Biochemist: The target is a winged helix-turn-helix domain-containing protein from Pseudomonas: MDSTNQNINTCSTQSASIRSWLEAGKTITAGEALKQFSCFRLAARINDLRAEGMQISSRQIAVTNAQGKKVRVAEYELAKKVSA

The starting nanobody, numbered sequentially along its chain, is: QVQLVESGGGSVQAGGSLRLSCAASGNYGSLLFMGWFRQGPGKEREGVASITLSDGSTYYTDSVKGRFTISQDNAKNTIYLQMNSLKPEDTAMYFCAGLGVDPNDPGGGYEEDYWGRGTQVTVSS

Computed backbone of the complex, before any changes:
Amino acid sequence: MDSTNQNINTCSTQSASIRSWLEAGKTITAGEALKQFSCFRLAARINDLRAEGMQISSRQIAVTNAQGKKVRVAEYELAKKVSA
Amino acid sequence: QVQLVESGGGSVQAGGSLRLSCAASGNYGSLLFMGWFRQGPGKEREGVASITLSDGSTYYTDSVKGRFTISQDNAKNTIYLQMNSLKPEDTAMYFCAGLGVDPNDPGGGYEEDYWGRGTQVTVSS
Repeated sequence: MDSTNQNINTCSTQSASIRSWLEAGKTITAGEALKQFSCFRLAARINDLRAEGMQISSRQIAVTNAQGKKVRVAEYELAKKVSA
Repeated sequence: QVQLVESGGGSVQAGGSLRLSCAASGNYGSLLFMGWFRQGPGKEREGVASITLSDGSTYYTDSVKGRFTISQDNAKNTIYLQMNSLKPEDTAMYFCAGLGVDPNDPGGGYEEDYWGRGTQVTVSS
């Protein structure tokens, strides 16, 4: 367990919550991470989880910005296993 | 690009109220979300409240539900955090944050996060 002082703070609660969410077969975007886990830096948490060995894939989806314009954001999910 | 400036922090006694403001300059319209985070003494930074700018839907961490209200004024490019019934455990540096997408800038990823410098809130018993 990583109990020492870290230069990179992965916030174990946020990372653990996102891991459990993905392992339950759910997808996640920045808005869901913010609403569910108070996580404003989903991409950083995904990078941390990938570094820990999680196979996470992504795709872009459309969302609406403050001007009402549609823009694209990443949606993440646990990658399907590619095995025999 | 977006620049965020917080104001409204200060010292109050427990049970008191404060209202934080966060003014955004630059491309406010490109933001998807804005919110408030806090970092208390010896603690990690945690989310407090957020708002989806397109439809005004809100989220609050459990410890502030019923006491804090996030709101937006899109005409002023500003969000607010009304903090009522303050407790000593609410003592923290409060940061405004925004998350947006610049469709014309292919730099470092789809979403960009923006952070203010923070405003101190101190609640004494």

Structural biologist: Every structure and binding outcome here is a prediction from a modelled interface, not a measurement.

Biochemist: The first trial makes L53I and G98R in the binder. What happens?

Structural biologist: L53 in CDR2 rests against target A66, and G98 in CDR3 grazes target F40. The pair ranks far worse than the start. The binder cannot be placed reliably, so contacts cannot show which substitution is responsible.

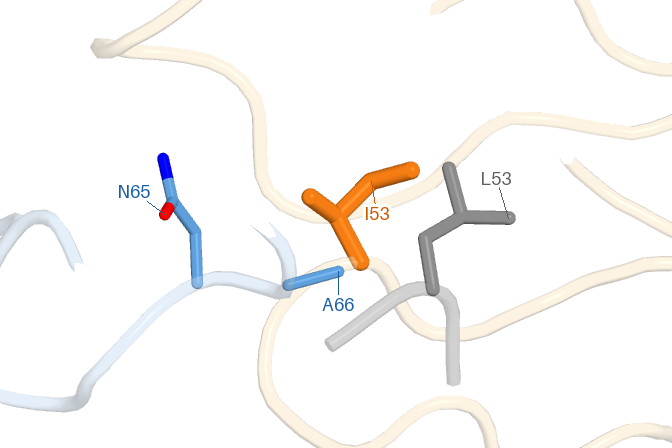
L53I beside target N65 and A66, with the old side chain gray, the new one orange and target residues blue. Here and below, any dashes link polar atoms that lie close in one sampled model; the text follows the consensus of the predictions, so the two can differ.

Biochemist: What about F33Y in CDR1?

Structural biologist: F33 lies against G31 and L34 on a target helix. Tyrosine ranks better, and this design becomes the incumbent. The ring keeps both contacts, while binder D113 now rests against its salt-bridge partner, target R41. The hydroxyl has no evident partner, so a subtle change in seating may explain the gain.

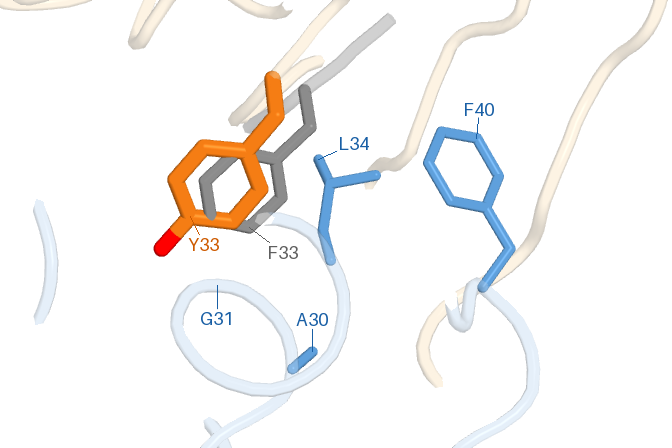
F33Y with target A30, G31, L34 and F40.

Biochemist: And Y59T with E111L?

Structural biologist: Y59 in CDR2 contacts target K35 and hydrogen-bonds to its backbone; E111 in CDR3 meets target A30. Together they rank better, and both carry forward. T59 still touches K35, and L111 reaches target A30 and V73. Binder L32 and Y110 gain target V71 and A43, respectively. Leucine plausibly suits its nonpolar neighbours better than glutamate, but neither substitution is isolated.

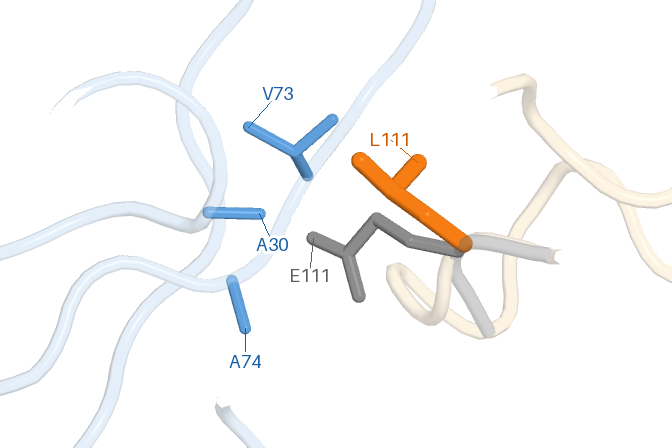
E111L with target A30, V73 and A74.

Biochemist: How does T59Y fare alongside D113E?

Structural biologist: T59 touches target K35, while D113 in CDR3 contacts target F40 and forms the R41 salt bridge. This ranks worse than the incumbent. Y59 and E113 retain those interactions, so the contacts leave the drop unexplained.

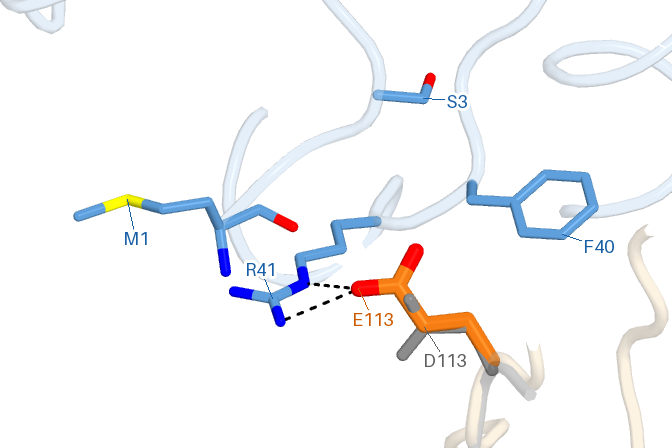
D113E with target M1, S3, F40 and R41.

Biochemist: What do L31F and S54N do?

Structural biologist: L31 in CDR1 shares a backbone hydrogen bond with target A66, and S54 in CDR2 touches target T64. The variant ranks worse. Both interactions survive with the larger side chains, leaving no clear cause.

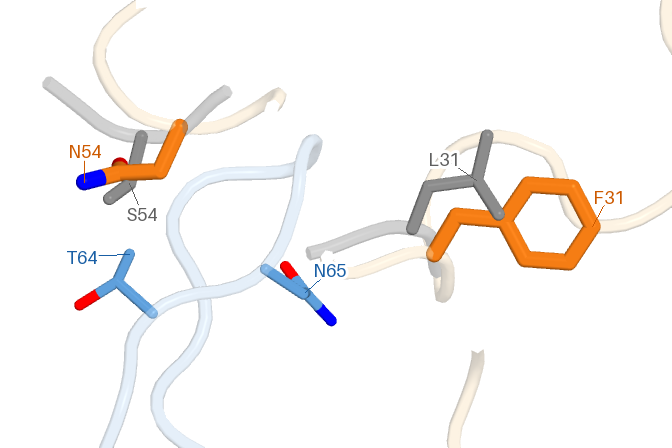
S54N and L31F with target T64 and N65.

Biochemist: And T59Q with L99W?

Structural biologist: T59 sits against target K35, and L99 in CDR3 against target F40. They rank worse. Q59 keeps its contact, and W99 adds target L34 and a hydrogen bond to the F40 backbone. However, binder A97 and D113 lose F40, so the bulky indole may be displacing its neighbours.

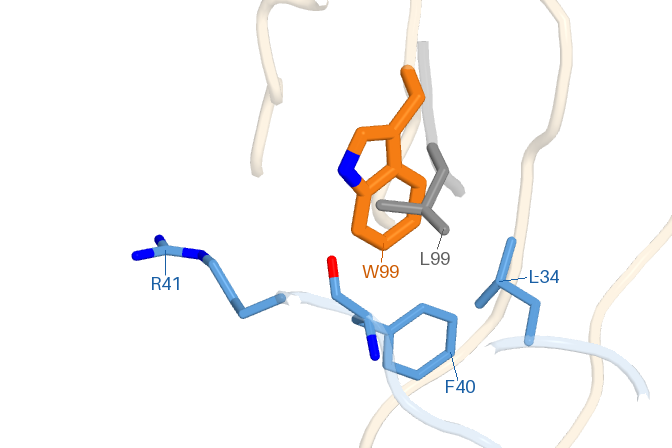
L99W with target L34, F40 and R41.

Biochemist: What comes of S30A and Y33E, both in CDR1?

Structural biologist: S30 only brushes target N65, whereas Y33 covers target G31 and L34. The result ranks far worse. Those contacts persist, though binder L32 loses target V71. Putting a charge where a ring covered nonpolar surface is probably costly, but S30A could contribute.

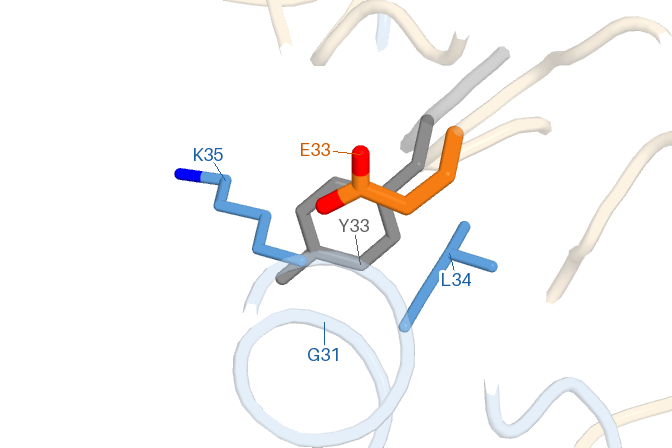
Y33E with target G31, L34 and K35.

Biochemist: How about L31V with G108S?

Structural biologist: L31 has its backbone bond to target A66, and G108 in CDR3 skims target Q60. This trial ranks worse. S108 gains a backbone hydrogen bond to Q60, but V31 loses its bond. Binder Y28 also leaves A66, and binder G29 loses its backbone bonds to target A66 and Q67. Valine branches close to the backbone and may distort CDR1.

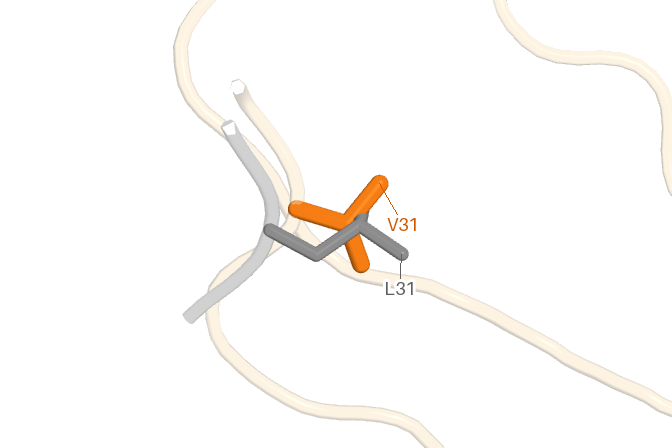
L31V, with no target residue near enough to draw.

Biochemist: What does L99F do alone?

Structural biologist: L99 leans on target F40. With phenylalanine, the ranking is essentially unchanged, and the incumbent stays. F99 reaches both L34 and F40 of the target, but binder F37 and A97 lose F40, and binder S50 loses L34. The gains and losses seem to cancel.

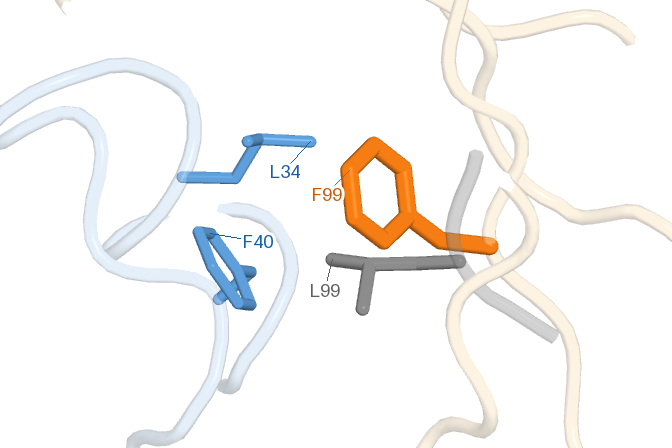
L99F with target L34 and F40.

Biochemist: And D113W?

Structural biologist: D113 touches target F40 and pairs with target R41. Tryptophan ranks far worse. It contacts target L34 and F40 and hydrogen-bonds to the F40 backbone, but the salt bridge disappears. Binder Y33 loses L34, and binder A97 and L99 lose F40. Both the missing charge and crowding probably matter.

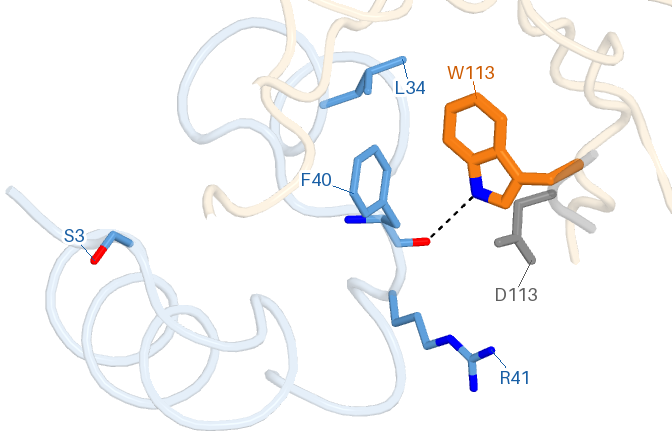
D113W with target S3, L34, F40 and R41.

Biochemist: What follows from Y33F with P103E?

Structural biologist: Y33 lies on target G31 and L34; P103 in CDR3 has no consistent partner. The design ranks worse. F33 keeps the ring contacts, E103 finds no steady contact, and binder L32 loses target V71. That agrees with the earlier preference for tyrosine, although replacing proline may also count.

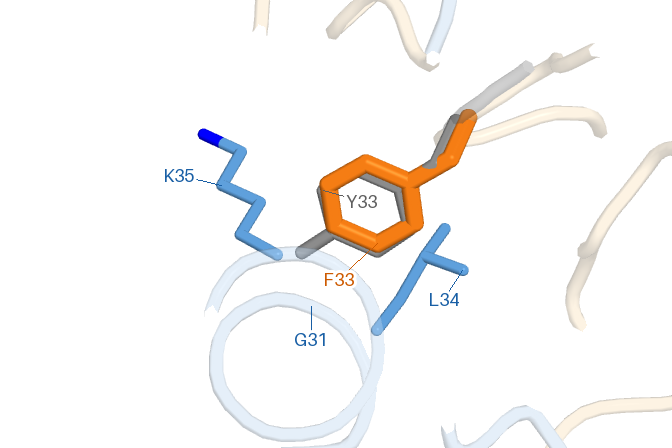
Y33F with target G31, L34 and K35.

Biochemist: How does L32D in CDR1 fare?

Structural biologist: L32 nestles among target V63, N65 and V71. Aspartate ranks far worse, and no dependable bound arrangement emerges. The likely reason is the cost of burying a carboxylate between valines.

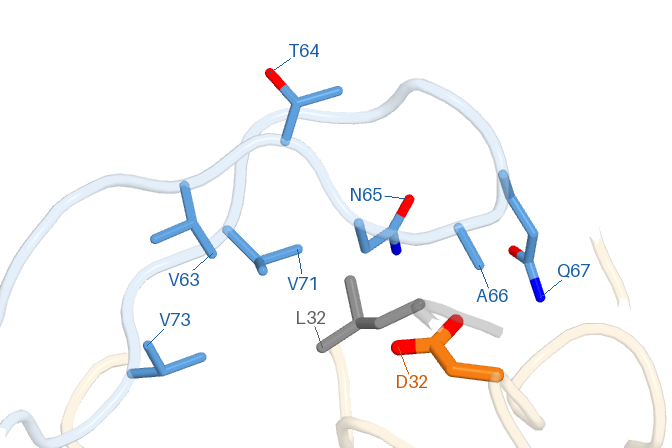
L32D with nearby target residues, including V63, N65 and V71.

Biochemist: And L53D?

Structural biologist: L53 contacts target A66. This also ranks far worse, with the binder's placement left uncertain. Alanine's methyl group offers a charge nothing to pair with, which may be why leucine is preferred.

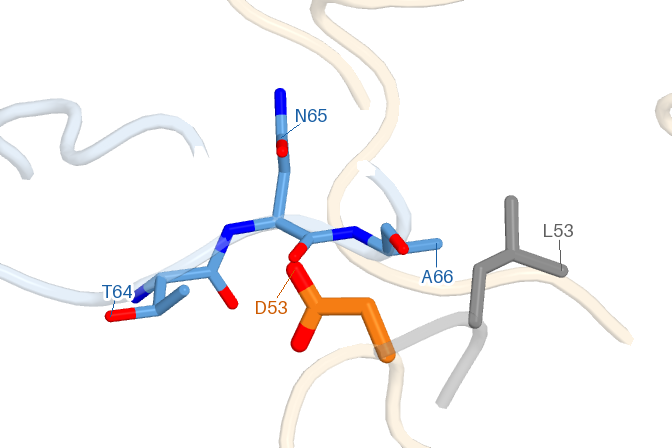
L53D with target T64, N65 and A66.

Biochemist: What happens with G98W?

Structural biologist: G98 makes only glancing contact with target F40. The substitution ranks far worse. W98 finds no steady partner, and the binder shifts: its S50 and V101 gain target F40 and V73, while its Y28 and G29 lose contacts with the target's A66–Q67 loop. There appears to be no room for a large side chain in the original arrangement.

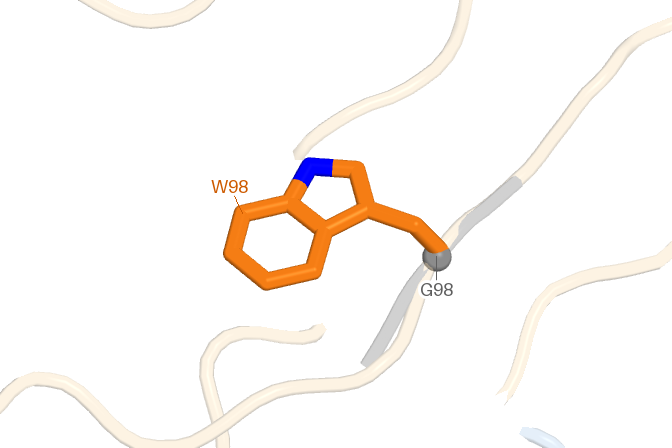
G98W, with the old binder overlaid on the new pose and no target residue near enough to draw.

Biochemist: What about N27G with L53F?

Structural biologist: N27 in CDR1 brushes target Q67, and L53 rests on target A66. The combination ranks far worse. G27 has no stable contact, F53 still meets A66, and binder Y33 gains target A30. These contacts do not explain the fall; a looser CDR1 or an ill-fitting ring is possible.

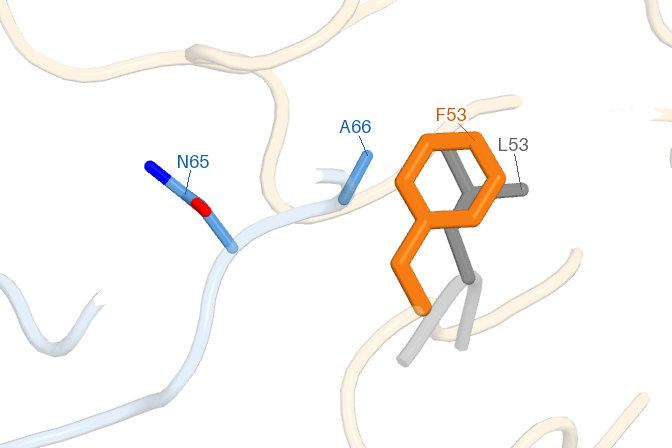
L53F with target N65 and A66.

Biochemist: And G29D with G98L?

Structural biologist: The backbone of G29 in CDR1 hydrogen-bonds to target N65, A66 and Q67, while G98 grazes target F40. This pair ranks far worse. The binder shifts, with D29 keeping N65 and forming a salt bridge to target K69, and L98 lacking a steady partner. Binder positions 29 and 31 lose their backbone bonds to the target loop, and binder T52 loses its hydrogen bond to target K35. The resemblance to G98W suggests bulk at 98 contributes.

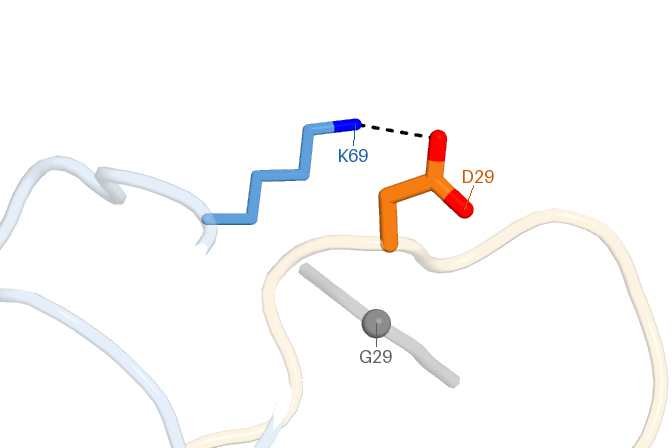
G29D with target K69, the old binder overlaid on the new pose.

Biochemist: How do S50Y and L99F do together?

Structural biologist: S50 in CDR2 touches target L34, and L99 touches target F40. This design ranks better and becomes the incumbent. Y50 extends along target L34, K35 and S38, hydrogen-bonding to S38, and F99 spans L34 and F40. Binder A97 loses F40, and binder G109 loses a backbone bond to target A74. Since L99F alone makes little difference, tyrosine probably drives the gain, perhaps helped by F99.

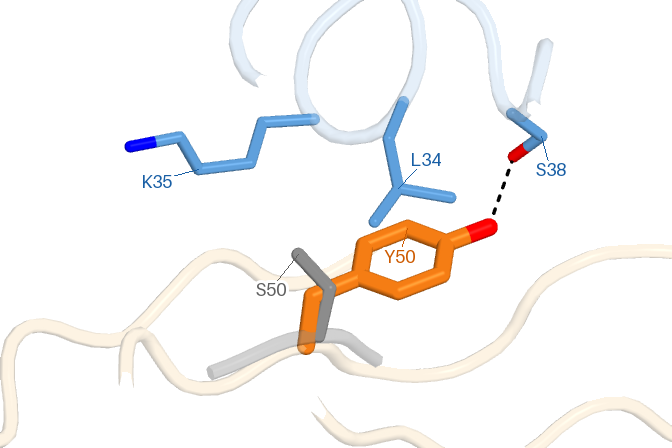
S50Y with target L34, K35 and S38.

Biochemist: What of G108S and Y110S in CDR3?

Structural biologist: G108 now shares a backbone bond with target A74, and Y110 lies against target R41 and A43. The variant ranks about level, so it is not kept. S108 preserves the bond, S110 touches R41 and hydrogen-bonds to the target backbone at L42 and A43, and binder L111 gains target L34. These additions may offset the lost ring.

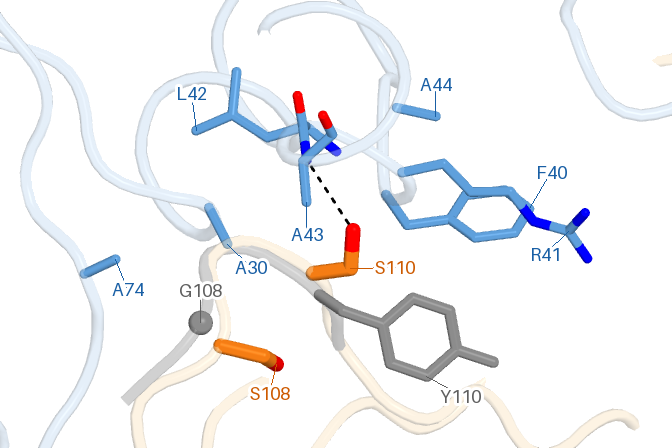
Y110S and G108S with target residues including R41, L42, A43 and A74.

Biochemist: And T59Y with L111E?

Structural biologist: T59 contacts target K35, and L111 target A30. Restoring the starting residues ranks worse. Y59 regains its hydrogen bond to the K35 backbone, but E111 has no lasting contact. This fits a nonpolar preference at 111, although the two positions again change together.

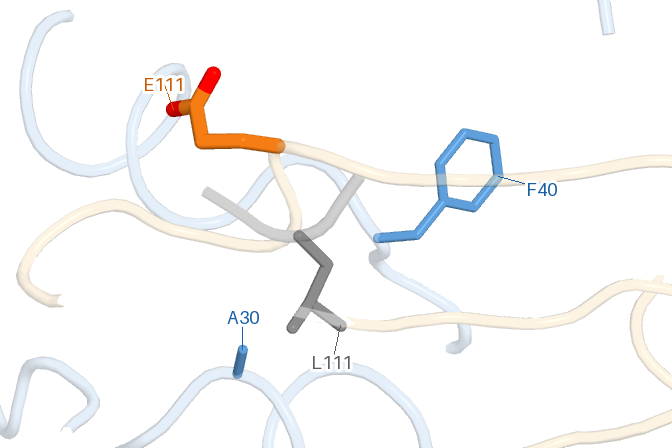
L111E with target A30 and F40.

Biochemist: Which design is best overall?

Structural biologist: The one carrying F33Y, S50Y, Y59T, L99F and E111L ranks far better than the start and has a confidently predicted interface: QVQLVESGGGSVQAGGSLRLSCAASGNYGSLLYMGWFRQGPGKEREGVAYITLSDGSTTYTDSVKGRFTISQDNAKNTIYLQMNSLKPEDTAMYFCAGFGVDPNDPGGGYLEDYWGRGTQVTVSS

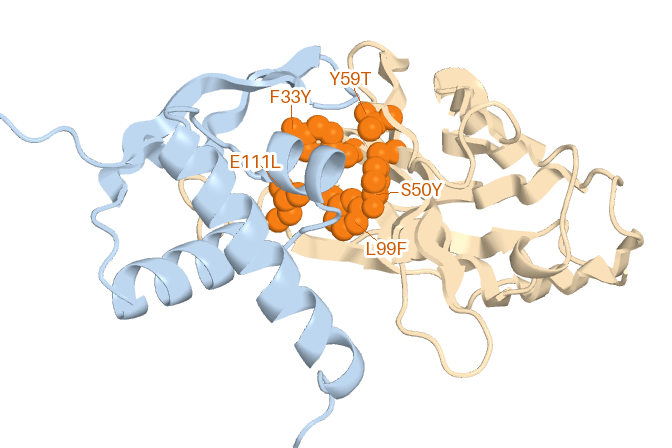
The whole final complex, with the target pale blue, the binder pale orange and side chains that differ from the start as orange spheres.

Biochemist: So what does this target want from a binder?

Structural biologist: The predictions favor aromatic cover over target G31, L34 and F40, with tyrosine at binder positions 33 and 50, leucine or phenylalanine at 99, and the unchanged framework F37 and W115. They favor aspartate at binder 113, facing target R41, and binder T59 and L111 as a pair.

Along target V63 to Q67, they favor leucines at binder 32 and 53 and a CDR1 that keeps the backbone bonds of G29 and L31. CDR3 adds backbone bonds to target A74 and tolerates serines at 108 and 110 together.

In the binder, they disfavor aspartate at 32 or 53, tryptophan at 113, bulk in place of G98, and probably a charge at 33. An added hydrogen bond or salt bridge is no guarantee of better predicted binding, especially when neighbouring contacts are lost.